# Changing a helical minibinder against a Vibrionaceae HAD family hydrolase

The starting design was a 93-residue minibinder that lay against a HAD family hydrolase from Vibrionaceae, mostly along its first helix. All structures and binding outcomes here were computed predictions, not measurements.

Target sequence: MKHHVMLDIDGTLLQSYAMDEQCFVDAVRETTGLEISTDWGSYPFVTDRGILKTFIEQQGLKYSLAELESLVKPIFIRNVQKSVKTSPTQEVYGAKKFVSYLLDSDEYVVSIATGGWGETAKIKLESAGFETEKLAIMSSNDHYSRIKIMELAKSAINQIDNYPVTYFGDAEWDLEACKELAVNVVIVGGRVNHYQRIQDFNCLDTALSFVK

Starting binder: GLSPEEREKAKLRGFLELKLKVMIEDYFDNIRDRIKNYQKRAKDARENIKDGGEQRRKIEEAFSDKVPGIIFINIVFLKAATEIINALKAVSQ

On helix 1, the binder's Ala10, Phe15, Leu18 and Val22 covered a largely hydrophobic target surface that included Met138, Leu152 and Ile160. Salt bridges ran alongside: binder Arg7 and Lys11 to target Asp161, and binder Lys19, Glu25, Asp26 and Asp33 to target Asp142, Lys148, Arg49 and Lys53, respectively. On helix 2, binder Phe72 and Ile73 rested on the target's Ser64 to Ser70 stretch.

Each step changed the working design, meaning the best binder up to that point.

## Step 1: arginine in place of Asp65

Against the target, the Arg65 variant was predicted to perform worse than the working design and was dropped. Both side chains only grazed target Lys62 from helix 2. Bringing a positive charge near that lysine may have been unfavorable, though no firm contact was lost.

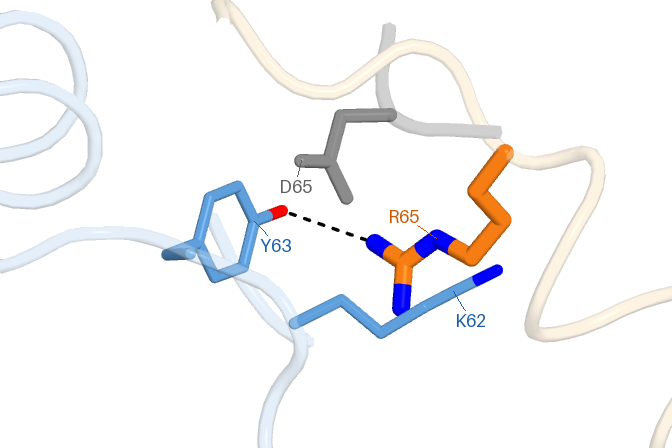
Arginine in place of Asp65 near target Lys62 and Tyr63, with the old binder laid onto the new pose (old side chain gray, new one orange, target residues blue). The close-ups each come from a single predicted structure, whose polar contacts are dashed; the text counts only contacts that most of the models share.

## Step 2: valine in place of Lys19

In this binder, valine at position 19 severely impaired predicted binding and was not kept. Lys19 had formed a salt bridge with target Asp142, which a short, uncharged valine could not replace. The variant had no reliable placement on the target, suggesting that this pair helped anchor helix 1.

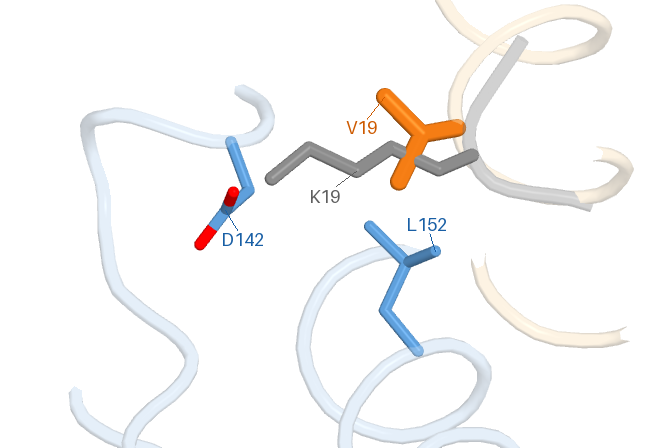
Valine in place of Lys19, laid onto the earlier pose, with target Asp142 and Leu152.

## Step 3: lysine in place of Asp33

Introducing lysine at position 33 sharply lowered the expected affinity, so the aspartate stayed. Asp33 had paired with target Lys53 while sitting close to target Glu57. Lysine might have suited the glutamate, but the variant could not be docked with confidence, possibly because attraction to target Lys53 had become repulsion.

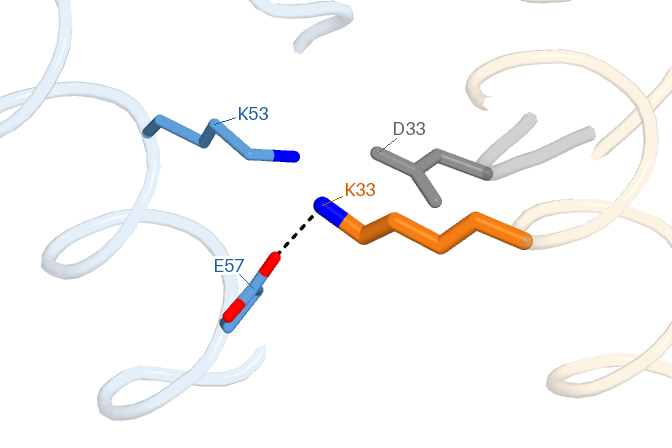
Lysine in place of Asp33, with target Lys53 and Glu57.

## Step 4: leucine in place of Glu25

The Leu25 variant's computed affinity declined steeply relative to the working design, and it was discarded. Glu25 had made a salt bridge to target Lys148. Leucine suits a helix but offers a lysine no countercharge, which may explain why no dependable binding arrangement emerged.

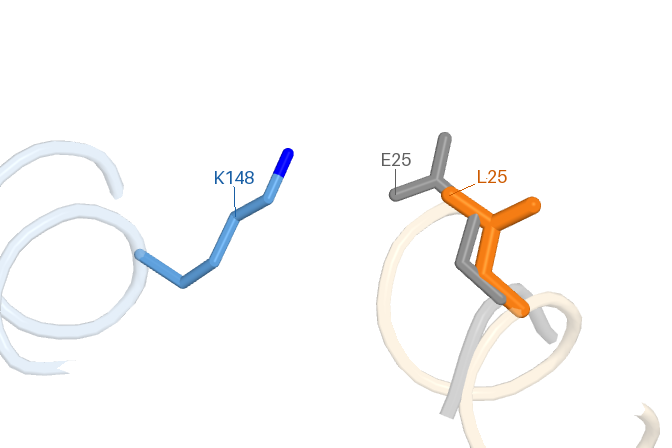
Leucine in place of Glu25, laid onto the earlier pose, with target Lys148.

## Step 5: glutamine in place of Asn30

The Gln30 variant performed better against the target in the prediction and became the working design. On helix 1, Asn30 had only brushed target Leu65, whereas glutamine hydrogen-bonded to the backbone of target Ala66. Its extra methylene probably brought the same amide group within reach.

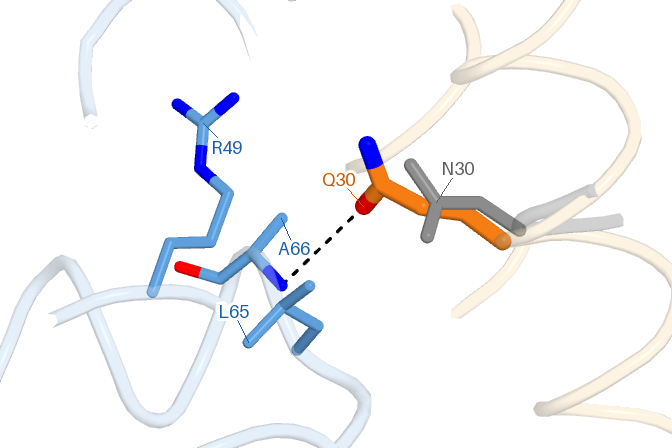
Glutamine in place of Asn30, with target Arg49, Leu65 and Ala66.

## Step 6: glutamate in place of Val22

Once introduced, glutamate at position 22 greatly weakened modelled binding and was rejected. Val22 had nestled against target His143, Lys148 and Leu152, while the variant's placement was uncertain. Burying a carboxylate there likely cost more than the nearby lysine could repay.

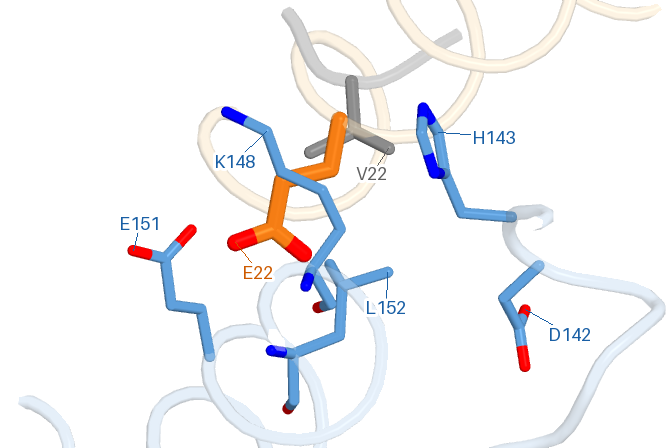
Glutamate in place of Val22, laid onto the earlier pose, with target His143, Lys148 and Leu152.

## Step 7: tyrosine in place of Leu18

Putting tyrosine at position 18 lowered predicted affinity by a wide margin, so leucine remained. Leu18 had lain against target Glu151 and Leu152. The larger, rigid ring may not have fitted between the helices, although there was no trustworthy pose in which to check.

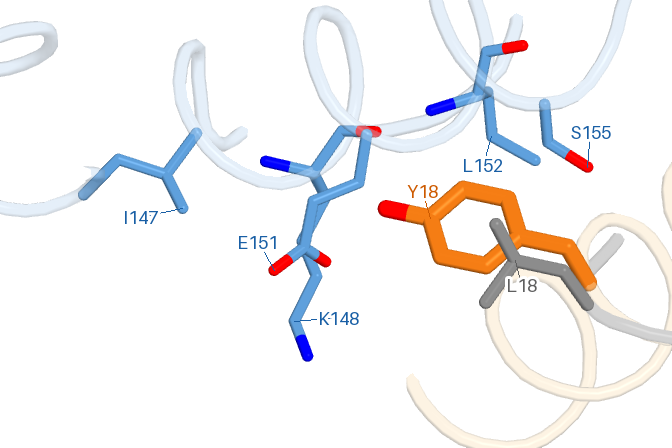
Tyrosine in place of Leu18, laid onto the earlier pose, with target Glu151, Leu152 and Ser155.

## Step 8: valine in place of Ala10

The Val10 variant's computed affinity was on par with the working design, which kept alanine. Either residue made nonpolar contact with target Ile160. Binder Arg7 and Lys11 gained packing against target Ile160 and Gln159, respectively, but Lys11 lost its salt bridge to target Asp161, so the effects may have cancelled.

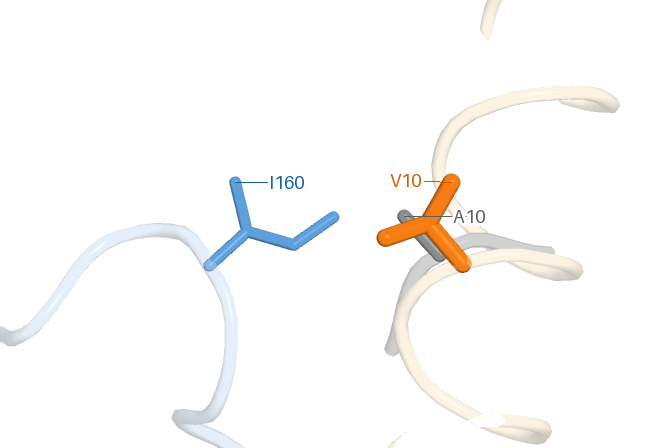
Valine in place of Ala10, with target Ile160.

## Step 9: asparagine in place of Asp33

Against the target, the Asn33 variant was predicted to do worse and was set aside. The salt bridge to target Lys53 gave way to glancing contact with target Lys53 and Glu57. Since a neutral residue of similar shape hurt and lysine had hurt more, the negative charge appeared to be what mattered.

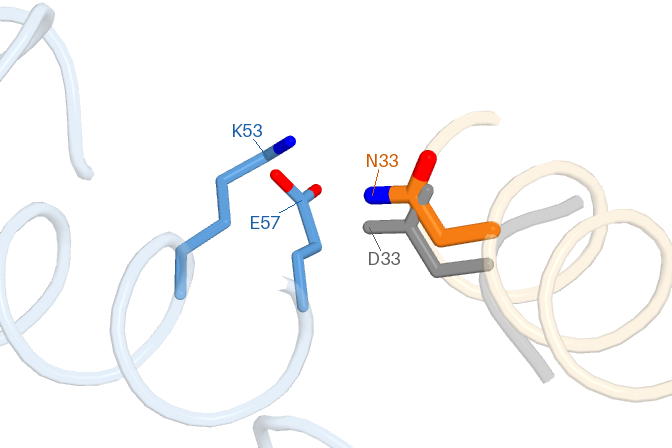
Asparagine in place of Asp33, with target Lys53 and Glu57.

## Step 10: lysine in place of Ala80

In this binder, lysine at position 80 improved predicted binding and was carried forward. Ala80, on helix 2, had made no consistent contact, and the longer lysine just reached target Asn141. Meanwhile, binder Arg41 stopped packing against target Lys62. These small shifts did not explain the gain.

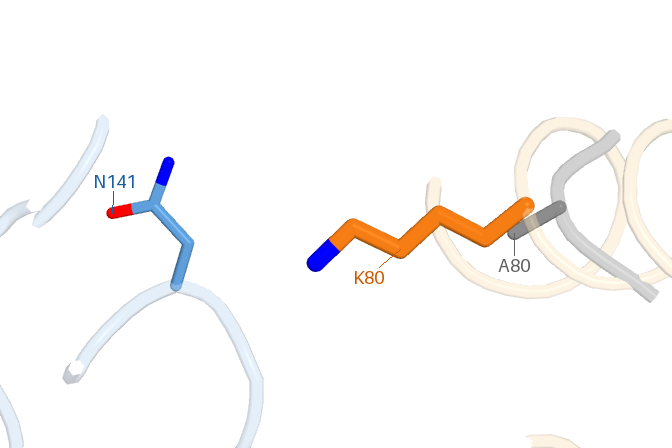
Lysine in place of Ala80, with target Asn141.

## Step 11: aspartate in place of Leu18, tyrosine in place of Asp29, glutamate in place of Asp33 and tryptophan in place of Arg41

Introducing these helix 1 changes together greatly lowered the expected affinity, and none was kept. Previously, Leu18 had covered target Leu152, Asp29 had hydrogen-bonded to and leaned on target Tyr144, Asp33 had paired with target Lys53, and Arg41 had skimmed target Lys62. The variant sat differently, with none of the new residues in steady contact. A charge at hydrophobic position 18 was a plausible cause, but its effect was not isolated.

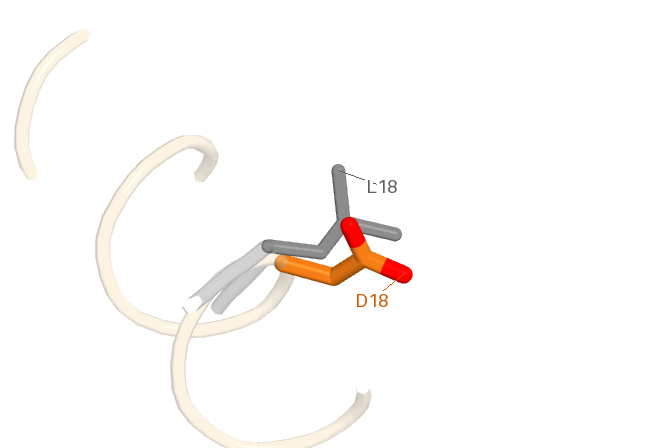
Aspartate in place of Leu18, with the old binder laid onto the new pose and no target residue close enough to draw.

## Step 12: arginine in place of Gly14, glutamate in place of Lys19, leucine in place of Asp26 and asparagine in place of Asp33

This variant's computed affinity fell far below that of the working design, which stayed unchanged. Gly14 had scarcely met target Ser155 and Gln159, but the other positions had held salt bridges to target Asp142, Arg49 and Lys53. No convincing complex emerged. That fitted the earlier losses at binder positions 19 and 33, without showing how much each change contributed.

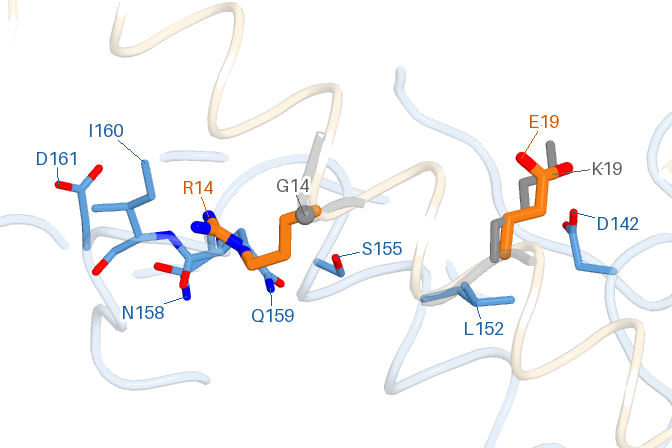
Glutamate in place of Lys19 and arginine in place of Gly14, laid onto the earlier pose, with target residues including Asp142, Ser155 and Gln159.

## Step 13: isoleucine in place of Gln30

The Ile30 variant was predicted to perform far worse against the target, so glutamine stayed. Gln30 had packed against target Leu65 and hydrogen-bonded to the backbone of target Ala66, whereas isoleucine merely grazed target Arg49. Binder Arg34 traded a hydrogen bond to the target's Lys62 backbone for a salt bridge with target Glu67, and binder Phe72 lost its packing against target Glu67 and Ser70. Taken with the asparagine result, this suggested that position 30 needed both reach and a hydrogen-bonding tip.

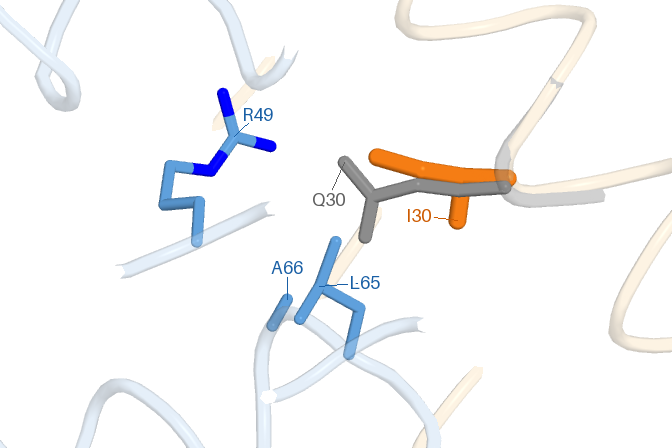
Isoleucine in place of Gln30, with target Arg49, Leu65 and Ala66.

## Step 14: aspartate in place of Gly14

Aspartate at position 14 had no clear effect on modelled binding and was not adopted. Like glycine, it lightly touched target Ser155 and Gln159, and it also brushed target Ile160. Binder Asp26 gained packing against target Tyr144, while binder Ala10 lost its contact with target Ile160. This helix 1 site seemed peripheral enough to tolerate a small acid.

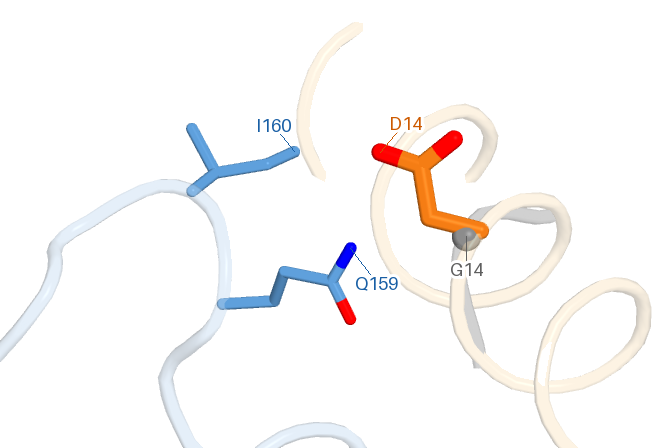
Aspartate in place of Gly14, with target Gln159 and Ile160.

## Step 15: arginine in place of Pro68

Introducing arginine at position 68 raised predicted affinity, and the change joined the working design. On helix 2, proline had hardly reached target Glu67. Arginine formed a salt bridge with it and a hydrogen bond to the backbone of target Lys62. The gain could have come from these contacts, from removing a proline from a helix, or both.

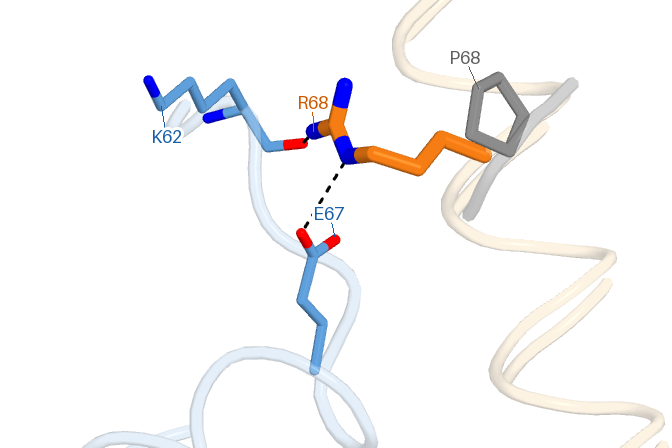
Arginine in place of Pro68, with target Lys62 and Glu67.

## Step 16: histidine in place of Arg34, methionine in place of Asn37, alanine in place of Arg68 and valine in place of Phe72

This variant's computed affinity improved over the working design, and all four changes were kept. On helix 1, His34 still rested on target Ser64 but lacked arginine's hydrogen bonds to the target backbone at Lys62 and Tyr63. Met37 gave up asparagine's bond to the backbone of target Leu61 and only brushed target Ile56 and Leu61. On helix 2, Ala68 lost arginine's polar contacts, while Val72 stayed against target Ala66 and Glu67 but not Ser70.

Elsewhere, the backbone of binder Gly69 gained a hydrogen bond to target Ser64, binder Lys80 bonded to the backbone of target Asn141, and binder Asp26 packed against target His143. Smaller side chains may have let helix 2 settle closer, but no single change could be credited.

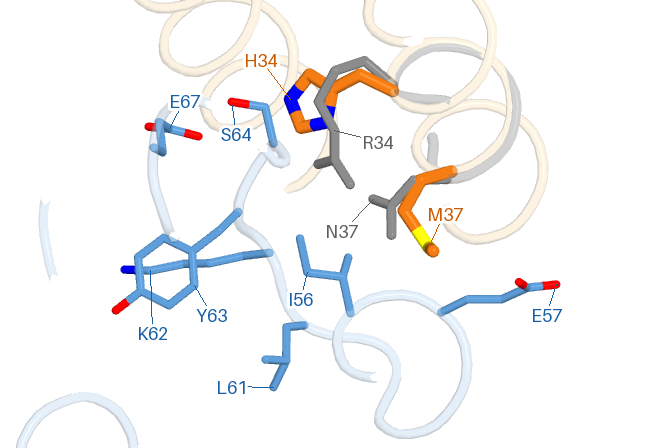
Histidine in place of Arg34 and methionine in place of Asn37, with target residues including Ile56, Leu61, Lys62, Tyr63 and Ser64.

## The resulting design

Step 16 gave the best design overall, predicted to bind far better than the start and with a confidently modelled interface. It differed from the start by carrying Gln30, His34, Met37, Ala68, Val72 and Lys80.

Final binder: GLSPEEREKAKLRGFLELKLKVMIEDYFDQIRDHIKMYQKRAKDARENIKDGGEQRRKIEEAFSDKVAGIIVINIVFLKKATEIINALKAVSQ

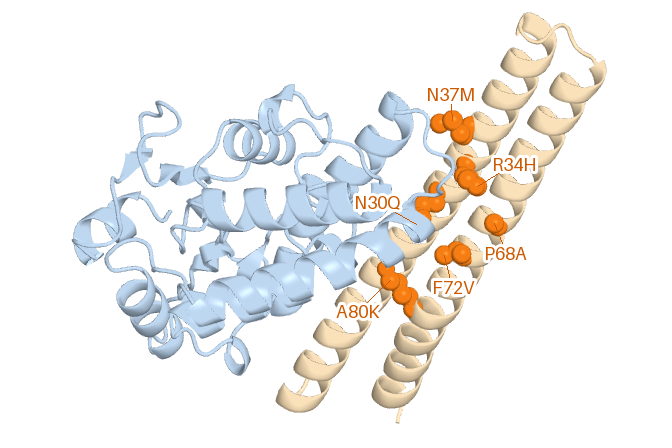
The whole final complex, with the target pale blue, the binder pale orange and side chains that differ from the start as orange spheres.

## What this target wants from a binder

The predictions favored a helix with aliphatic side chains at binder positions 18 and 22 against target Leu152. Binder Phe15 shared that patch but was never varied. Around it they favored complementary charges: a base at 19 for target Asp142, and acids at 25 and 33 for target Lys148 and Lys53. Binder Asp26 and Asp29 also met target Arg49 and Tyr144, though neither was changed alone. At position 30, glutamine did best of the residues tried, reaching the target backbone at Ala66.

On helix 2, the predictions favored lysine at 80 and replacing the proline at 68, with small residues at 68 and 72 supported only as part of a combined change. Binder positions 10 and 14 tolerated valine and aspartate without benefit. The changes to avoid, by these predictions, were removing the charge at 19, 25 or 33, or placing tyrosine at 18, glutamate at 22, isoleucine at 30, lysine at 33 or arginine at 65.